Designing a nanobody against a VapC family toxin

The target is a type II toxin-antitoxin system VapC family toxin from Saprospirales.

Target sequence: MNGKFLLDTNAVIGLLGGDAGLVQLLQSAVWVGVPVIVELEFLSFPNLSSSDEVLFAQFKNRVEIISLDAADTALLQQIIQLRRGFNLKLPDTIIAATALQRQAALLSNDAVFRRISSLSLQTF

Starting nanobody, numbered sequentially rather than by an antibody scheme: EVQLVESGGGLVQAGGSLRLFCAASGFTFGWILMAWLRQAPGKRREWVALILDEENPEYADSVKDRFTISRDNAKNTVSLQMNSLKPEDTAIYFCARLALGKDPLWGQGTQVTVSS

All structures and outcomes here come from computational prediction, not measurement, and real binding may differ.

The first design combines I51K in CDR2 with L100F in CDR3 and is a poorer predicted binder than the starting nanobody, which remains the baseline. Binder L100 packs against target I13, L16, F42 and D52, and its backbone hydrogen-bonds to that of L16. Phenylalanine keeps all this and also reaches target F45 and L48, while K51 loses isoleucine's faint contact with target Q58. The added contacts bring no net benefit, though either replacement could be at fault.

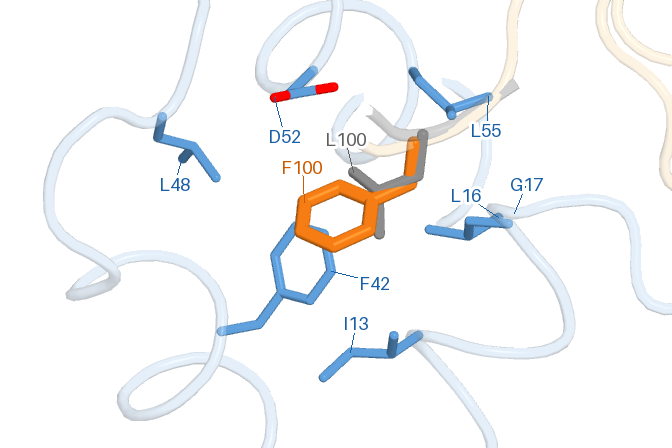
L100F near target I13, L16, F42 and L48, with the old side chain gray, the new one orange and target residues blue. In every panel, a dashed line is a polar contact in that particular model; the text follows the consensus of the predictions, so the two can differ.

Pairing E58S in CDR2 with L98N in CDR3 is predicted to weaken binding greatly. Binder E58 hydrogen-bonds to target Q58, which the shorter serine hardly reaches. L98 has no steady target contact, and asparagine only grazes target S51 and L55. The backbone hydrogen bond from binder G101 to target D52 also disappears, so the harm may come from lost polar contacts, a disturbed CDR3 or both.

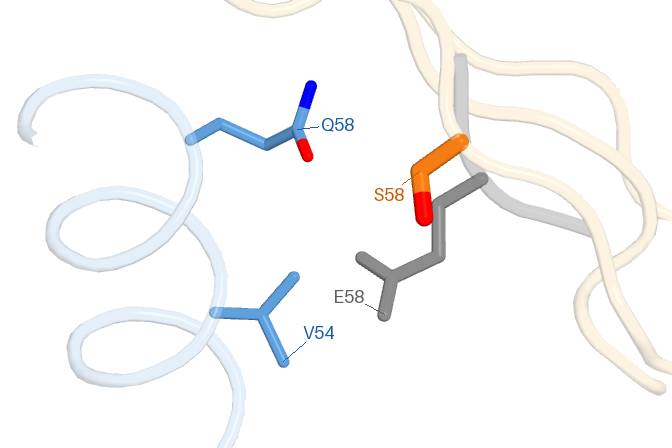
E58S beside target V54 and Q58.

L33Y in CDR1, together with L98G, is predicted to be severely damaging. Binder L33 rests against target L55 and Q58 in the baseline, but this design cannot be placed reliably on the target. It adds bulk at one position and flexibility at the other, and the result alone does not say which matters.

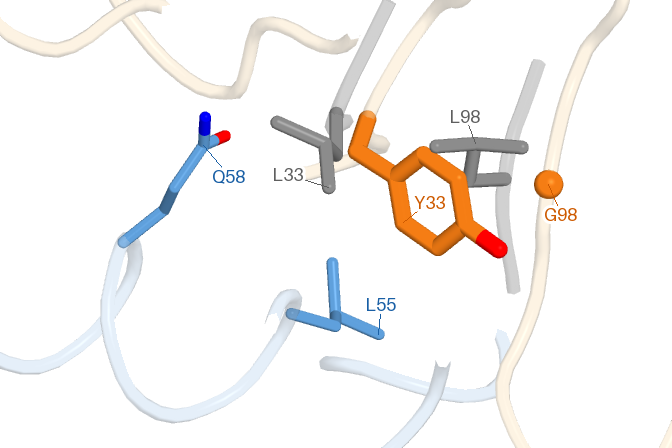
L33Y and L98G, with target L55 and Q58.

The design carrying L98D and L100M is a much poorer predicted binder. It yields no trustworthy complex, so the new contacts are unknown. Methionine keeps position 100 hydrophobic for target I13, L16 and F42, although it is more flexible than leucine. Aspartate puts a charge in place of a leucine that may support the loop from within.

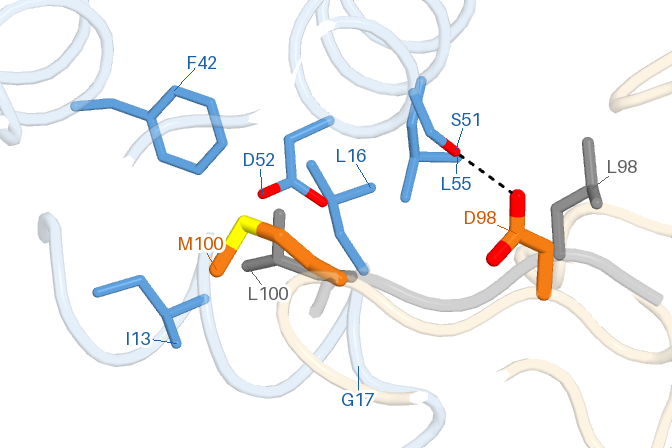
L100M and L98D near target I13, L16, F42 and D52.

W31L with L33A, both in CDR1, is predicted to weaken binding sharply. Binder W31 lies against target L15, V23, L26, V32, F59, R62 and V63 and hydrogen-bonds to the backbone of L26. Both replacements shrink side chains facing a largely hydrophobic surface, which may explain why no dependable binding arrangement emerges.

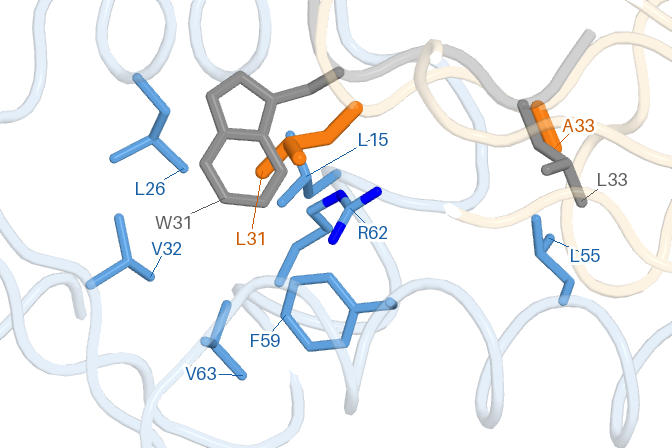
W31L and L33A among target L15, L26, L55 and F59.

G30P in CDR1 gives a poorer predicted binder. Glycine only brushes target V23 and R62, whereas proline packs against target Q27 and makes a backbone hydrogen bond to R62. Binder L52, however, loses its packing against R62. The new contacts may come at the cost of a less favorable fit nearby.

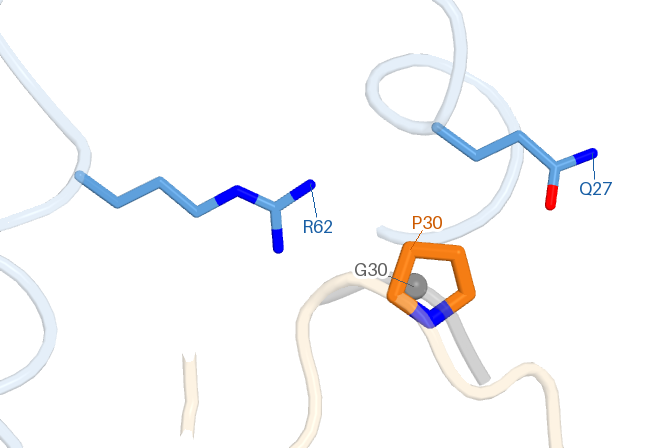
G30P beside target Q27 and R62.

G30K is predicted to be damaging. Lysine packs against target Q27 and R62, hydrogen-bonds to the backbone of Q27 and bonds through its own backbone to R62. It also brings a positive charge close to that arginine. Repulsion may contribute, but uncharged proline fares poorly too, so crowding near Q27 is a possible shared cause.

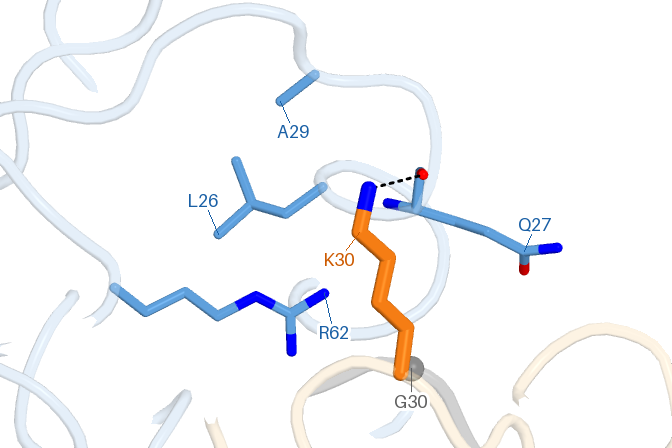
G30K near target L26, Q27 and R62.

W31E is predicted to be highly damaging, and the nanobody no longer settles convincingly on the target. Glutamate is smaller than tryptophan and costly to remove from water, making it a poor match for target L15, L26, V32 and F59. This single replacement shows how much the modelled interface depends on position 31.

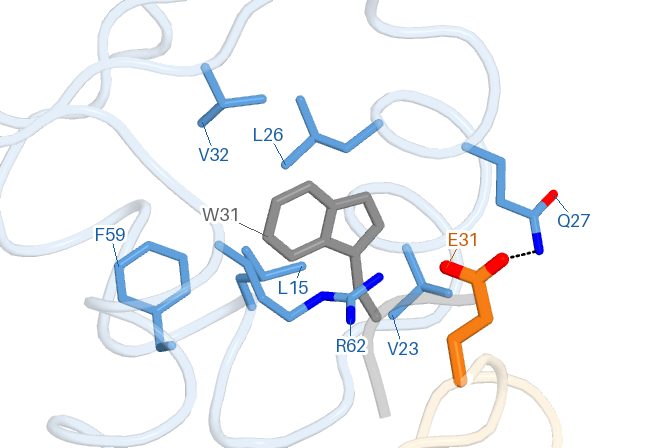
W31E facing target L15, L26, V32 and F59.

Combining W31F with E58D produces a far poorer predicted binder, with no reliable complex to inspect. Phenylalanine is aromatic but lacks the ring NH that tryptophan can offer to the target L26 backbone. Aspartate retains the charge of binder E58 but has less reach toward target Q58. Either loss could matter, however conservative the replacements look.

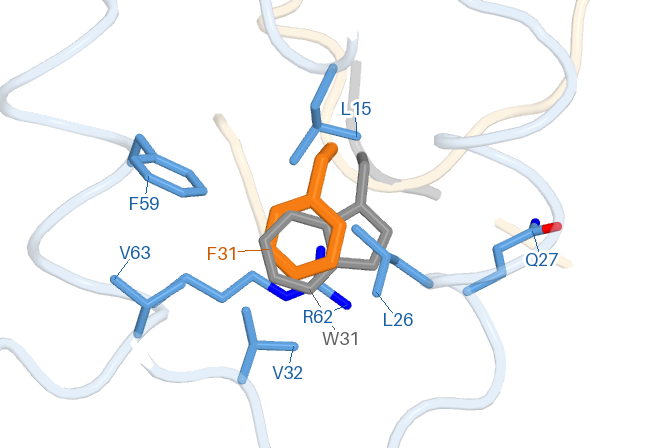
W31F among target L15, L26, V32 and F59.

L33Y alone is predicted to be tolerated, with no clear gain, so the baseline keeps leucine. Tyrosine trades packing against target Q58 for L16, keeps target L55 and hydrogen-bonds to its backbone. New contacts elsewhere include a salt bridge between binder D53 and target R62. Since the larger ring fits, the earlier failure of L33Y with L98G points to L98G or to the combination.

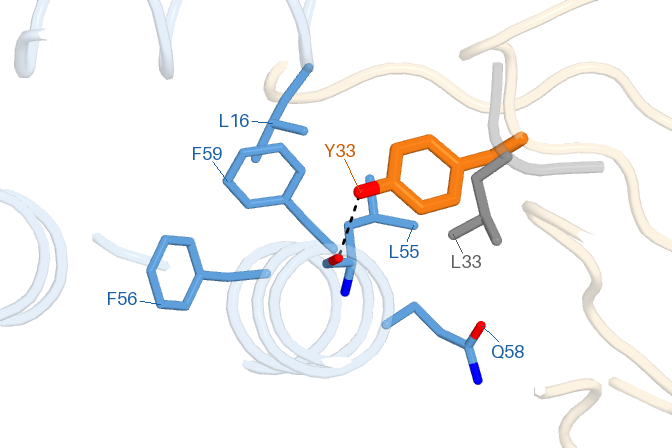
L33Y near target L16, L55, Q58 and F59.

T28D in CDR1 leaves predicted binding about the same and is not kept. Threonine packs against target V23 and Q27, which aspartate scarcely touches. Binder L50 and L52 also lose their packing against target Q58, and binder G101 its bond to target D52. These losses do not explain the neutral result, but they suggest that some contacts are dispensable.

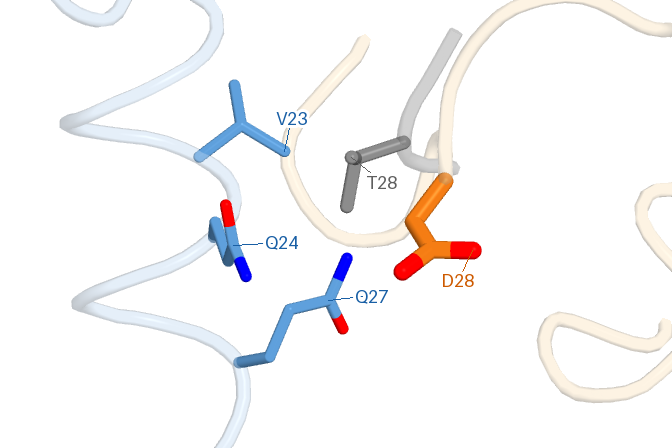
T28D beside target V23, Q24 and Q27.

G30S with N56H in CDR2 is a better predicted binder and becomes the baseline. Serine lightly touches target V23, Q27 and R62. Histidine, like asparagine, packs against target N61 and makes a backbone hydrogen bond to target Q58. Binder D53 gains contact with N61, while binder I32 loses target V23 and binder G101 its bond to target D52. The contacts offer no clear explanation, and neither replacement can be credited separately.

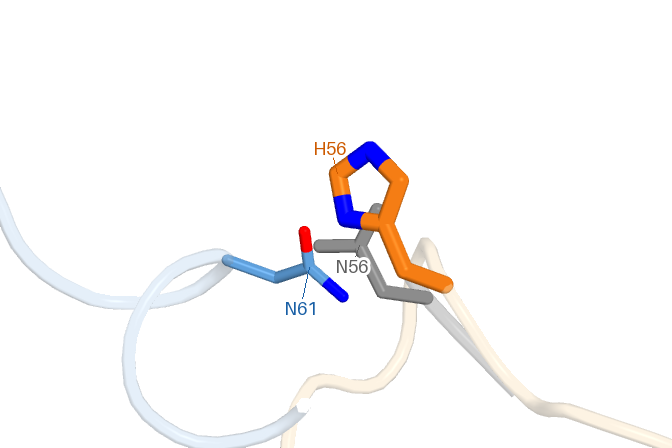
N56H beside target N61.

A99G with L100I in CDR3 is predicted to weaken binding. Binder A99 packs against target G17, but glycine only skims target L16 and L55. Isoleucine keeps the backbone bond to L16 and gains L55, yet loses target I13, and binder L52 loses target R62. A looser loop or the different branching of isoleucine could be responsible.

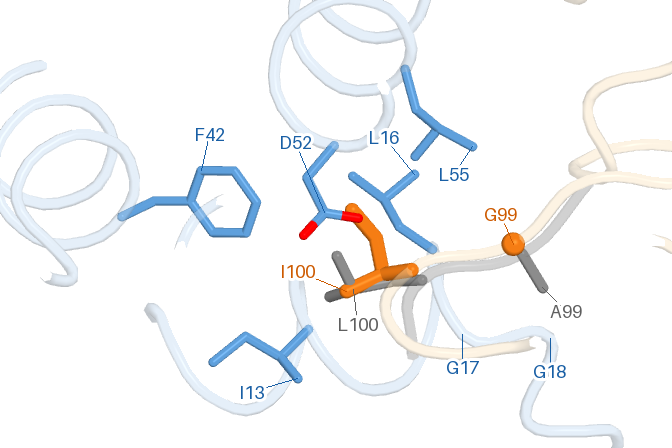
L100I and A99G near target I13, L16, G17 and F42.

H56Y is predicted to be tolerated but offers no advantage, so histidine stays. Tyrosine still packs against target N61, although the backbone bond to target Q58 is lost, as is the contact between binder D53 and N61. Neither seems essential.

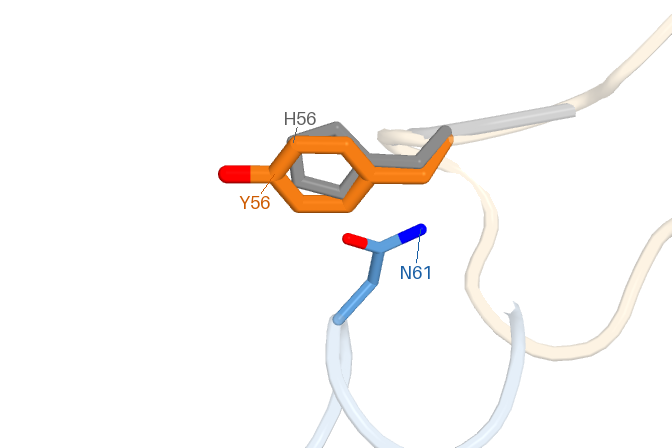
H56Y beside target N61.

With H56R, predicted binding is essentially unchanged, and the baseline stands. Arginine likewise keeps the packing against target N61 without the backbone bond to target Q58. That a long, charged side chain does as well as a ring suggests a permissive position at the interface's edge.

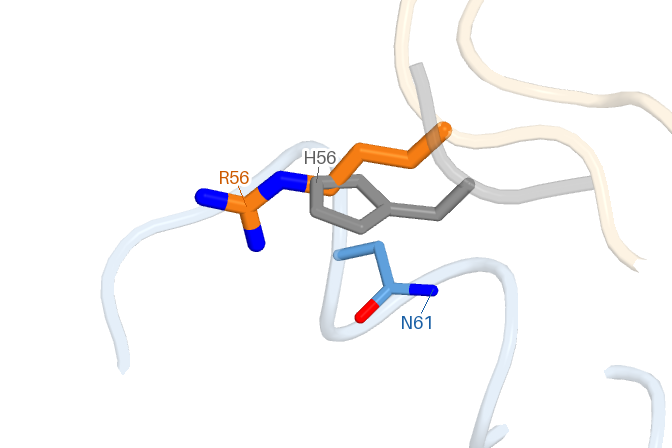
H56R beside target N61.

W31L on its own is a much poorer predicted binder, with no credible placement on the target. The replacement is therefore harmful even without L33A. Leucine is hydrophobic, but it probably cannot span the surface from target L15 to F59 as tryptophan does, and its side chain cannot hydrogen-bond to the target L26 backbone.

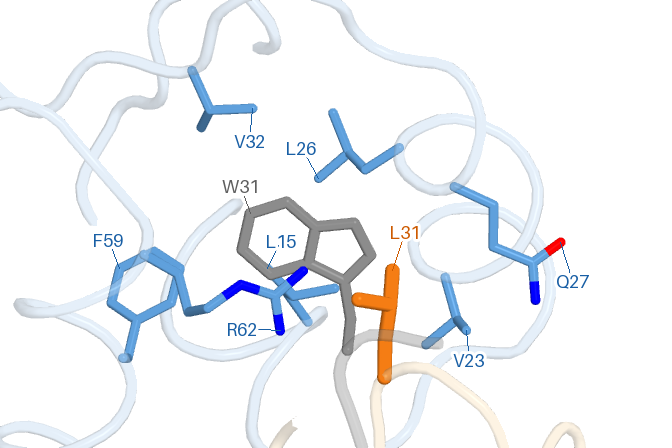
W31L among target L15, V23, L26 and F59.

T28P is predicted to strengthen binding and joins the baseline. Threonine at this stage packs against target V23, and proline adds target A20. Its nonpolar ring suits these small hydrophobic residues on the helix, and it may also steady CDR1 ahead of binder W31.

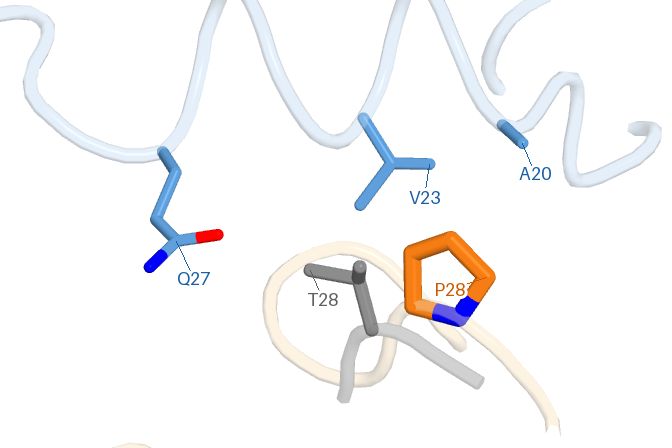
T28P near target A20, V23 and Q27.

S30A gives a poorer predicted binder, so serine is retained. In the present baseline, the S30 backbone hydrogen-bonds to target R62. Alanine keeps that bond and packs against target Q27, while binder L52 loses its packing against target Q58, alongside small gains elsewhere. Proline and lysine at this position also press on Q27, which may be unfavorable. The serine hydroxyl may help too, though no contact shows how.

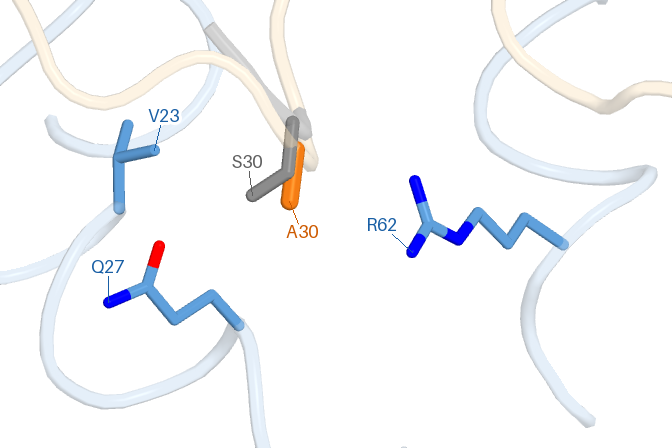
S30A near target V23, Q27 and R62.

A99L is predicted to be advantageous and is carried forward. Leucine packs against target G17 as alanine does. Binder G101 regains its backbone bond to target D52, while binder L52 loses one to target Q58. Because glycine leaves the target backbone exposed, a larger nonpolar side chain may cover G17 better and help position CDR3.

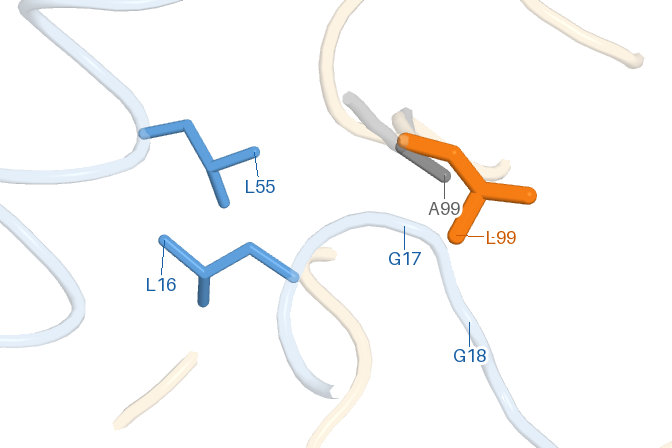
A99L near target L16, G17, G18 and L55.

The best design carries T28P, G30S, N56H and A99L. It is a far better predicted binder than the starting nanobody, and its interface is modelled with confidence.

Final sequence: EVQLVESGGGLVQAGGSLRLFCAASGFPFSWILMAWLRQAPGKRREWVALILDEEHPEYADSVKDRFTISRDNAKNTVSLQMNSLKPEDTAIYFCARLLLGKDPLWGQGTQVTVSS

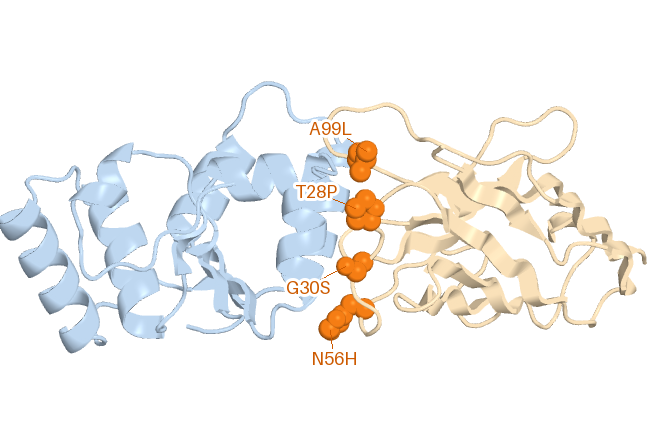
The final complex, with the target pale blue, the binder pale orange and side chains that differ from the start as orange spheres.

The predictions favor a binder anchored by W31, whose large ring covers the hydrophobic surface around target L15, L26, V32 and F59 and bonds to the L26 backbone. Smaller or charged replacements there are best avoided. In CDR3, they favor leucine at 99 against target G17 and support keeping L100 against target I13, L16 and F42, although L100 is never replaced alone. The backbones of binder L100 and G101 bond to target L16 and D52, respectively, and binder K102 bonds to the backbone of target G17.

Around these anchors, the predictions favor proline at binder position 28, against target A20 and V23, and serine at 30 over alanine, with proline and lysine also disfavored there. Position 33 accepts leucine or tyrosine against target L55, and position 56 accepts histidine, tyrosine or arginine against target N61. Binder L52 remains against target Q58, F59 and R62. Keeping binder E58 for its bond to target Q58 is prudent, as is keeping binder L98 despite its lack of steady contact, since every design that replaces either fares much worse, though always with a second change.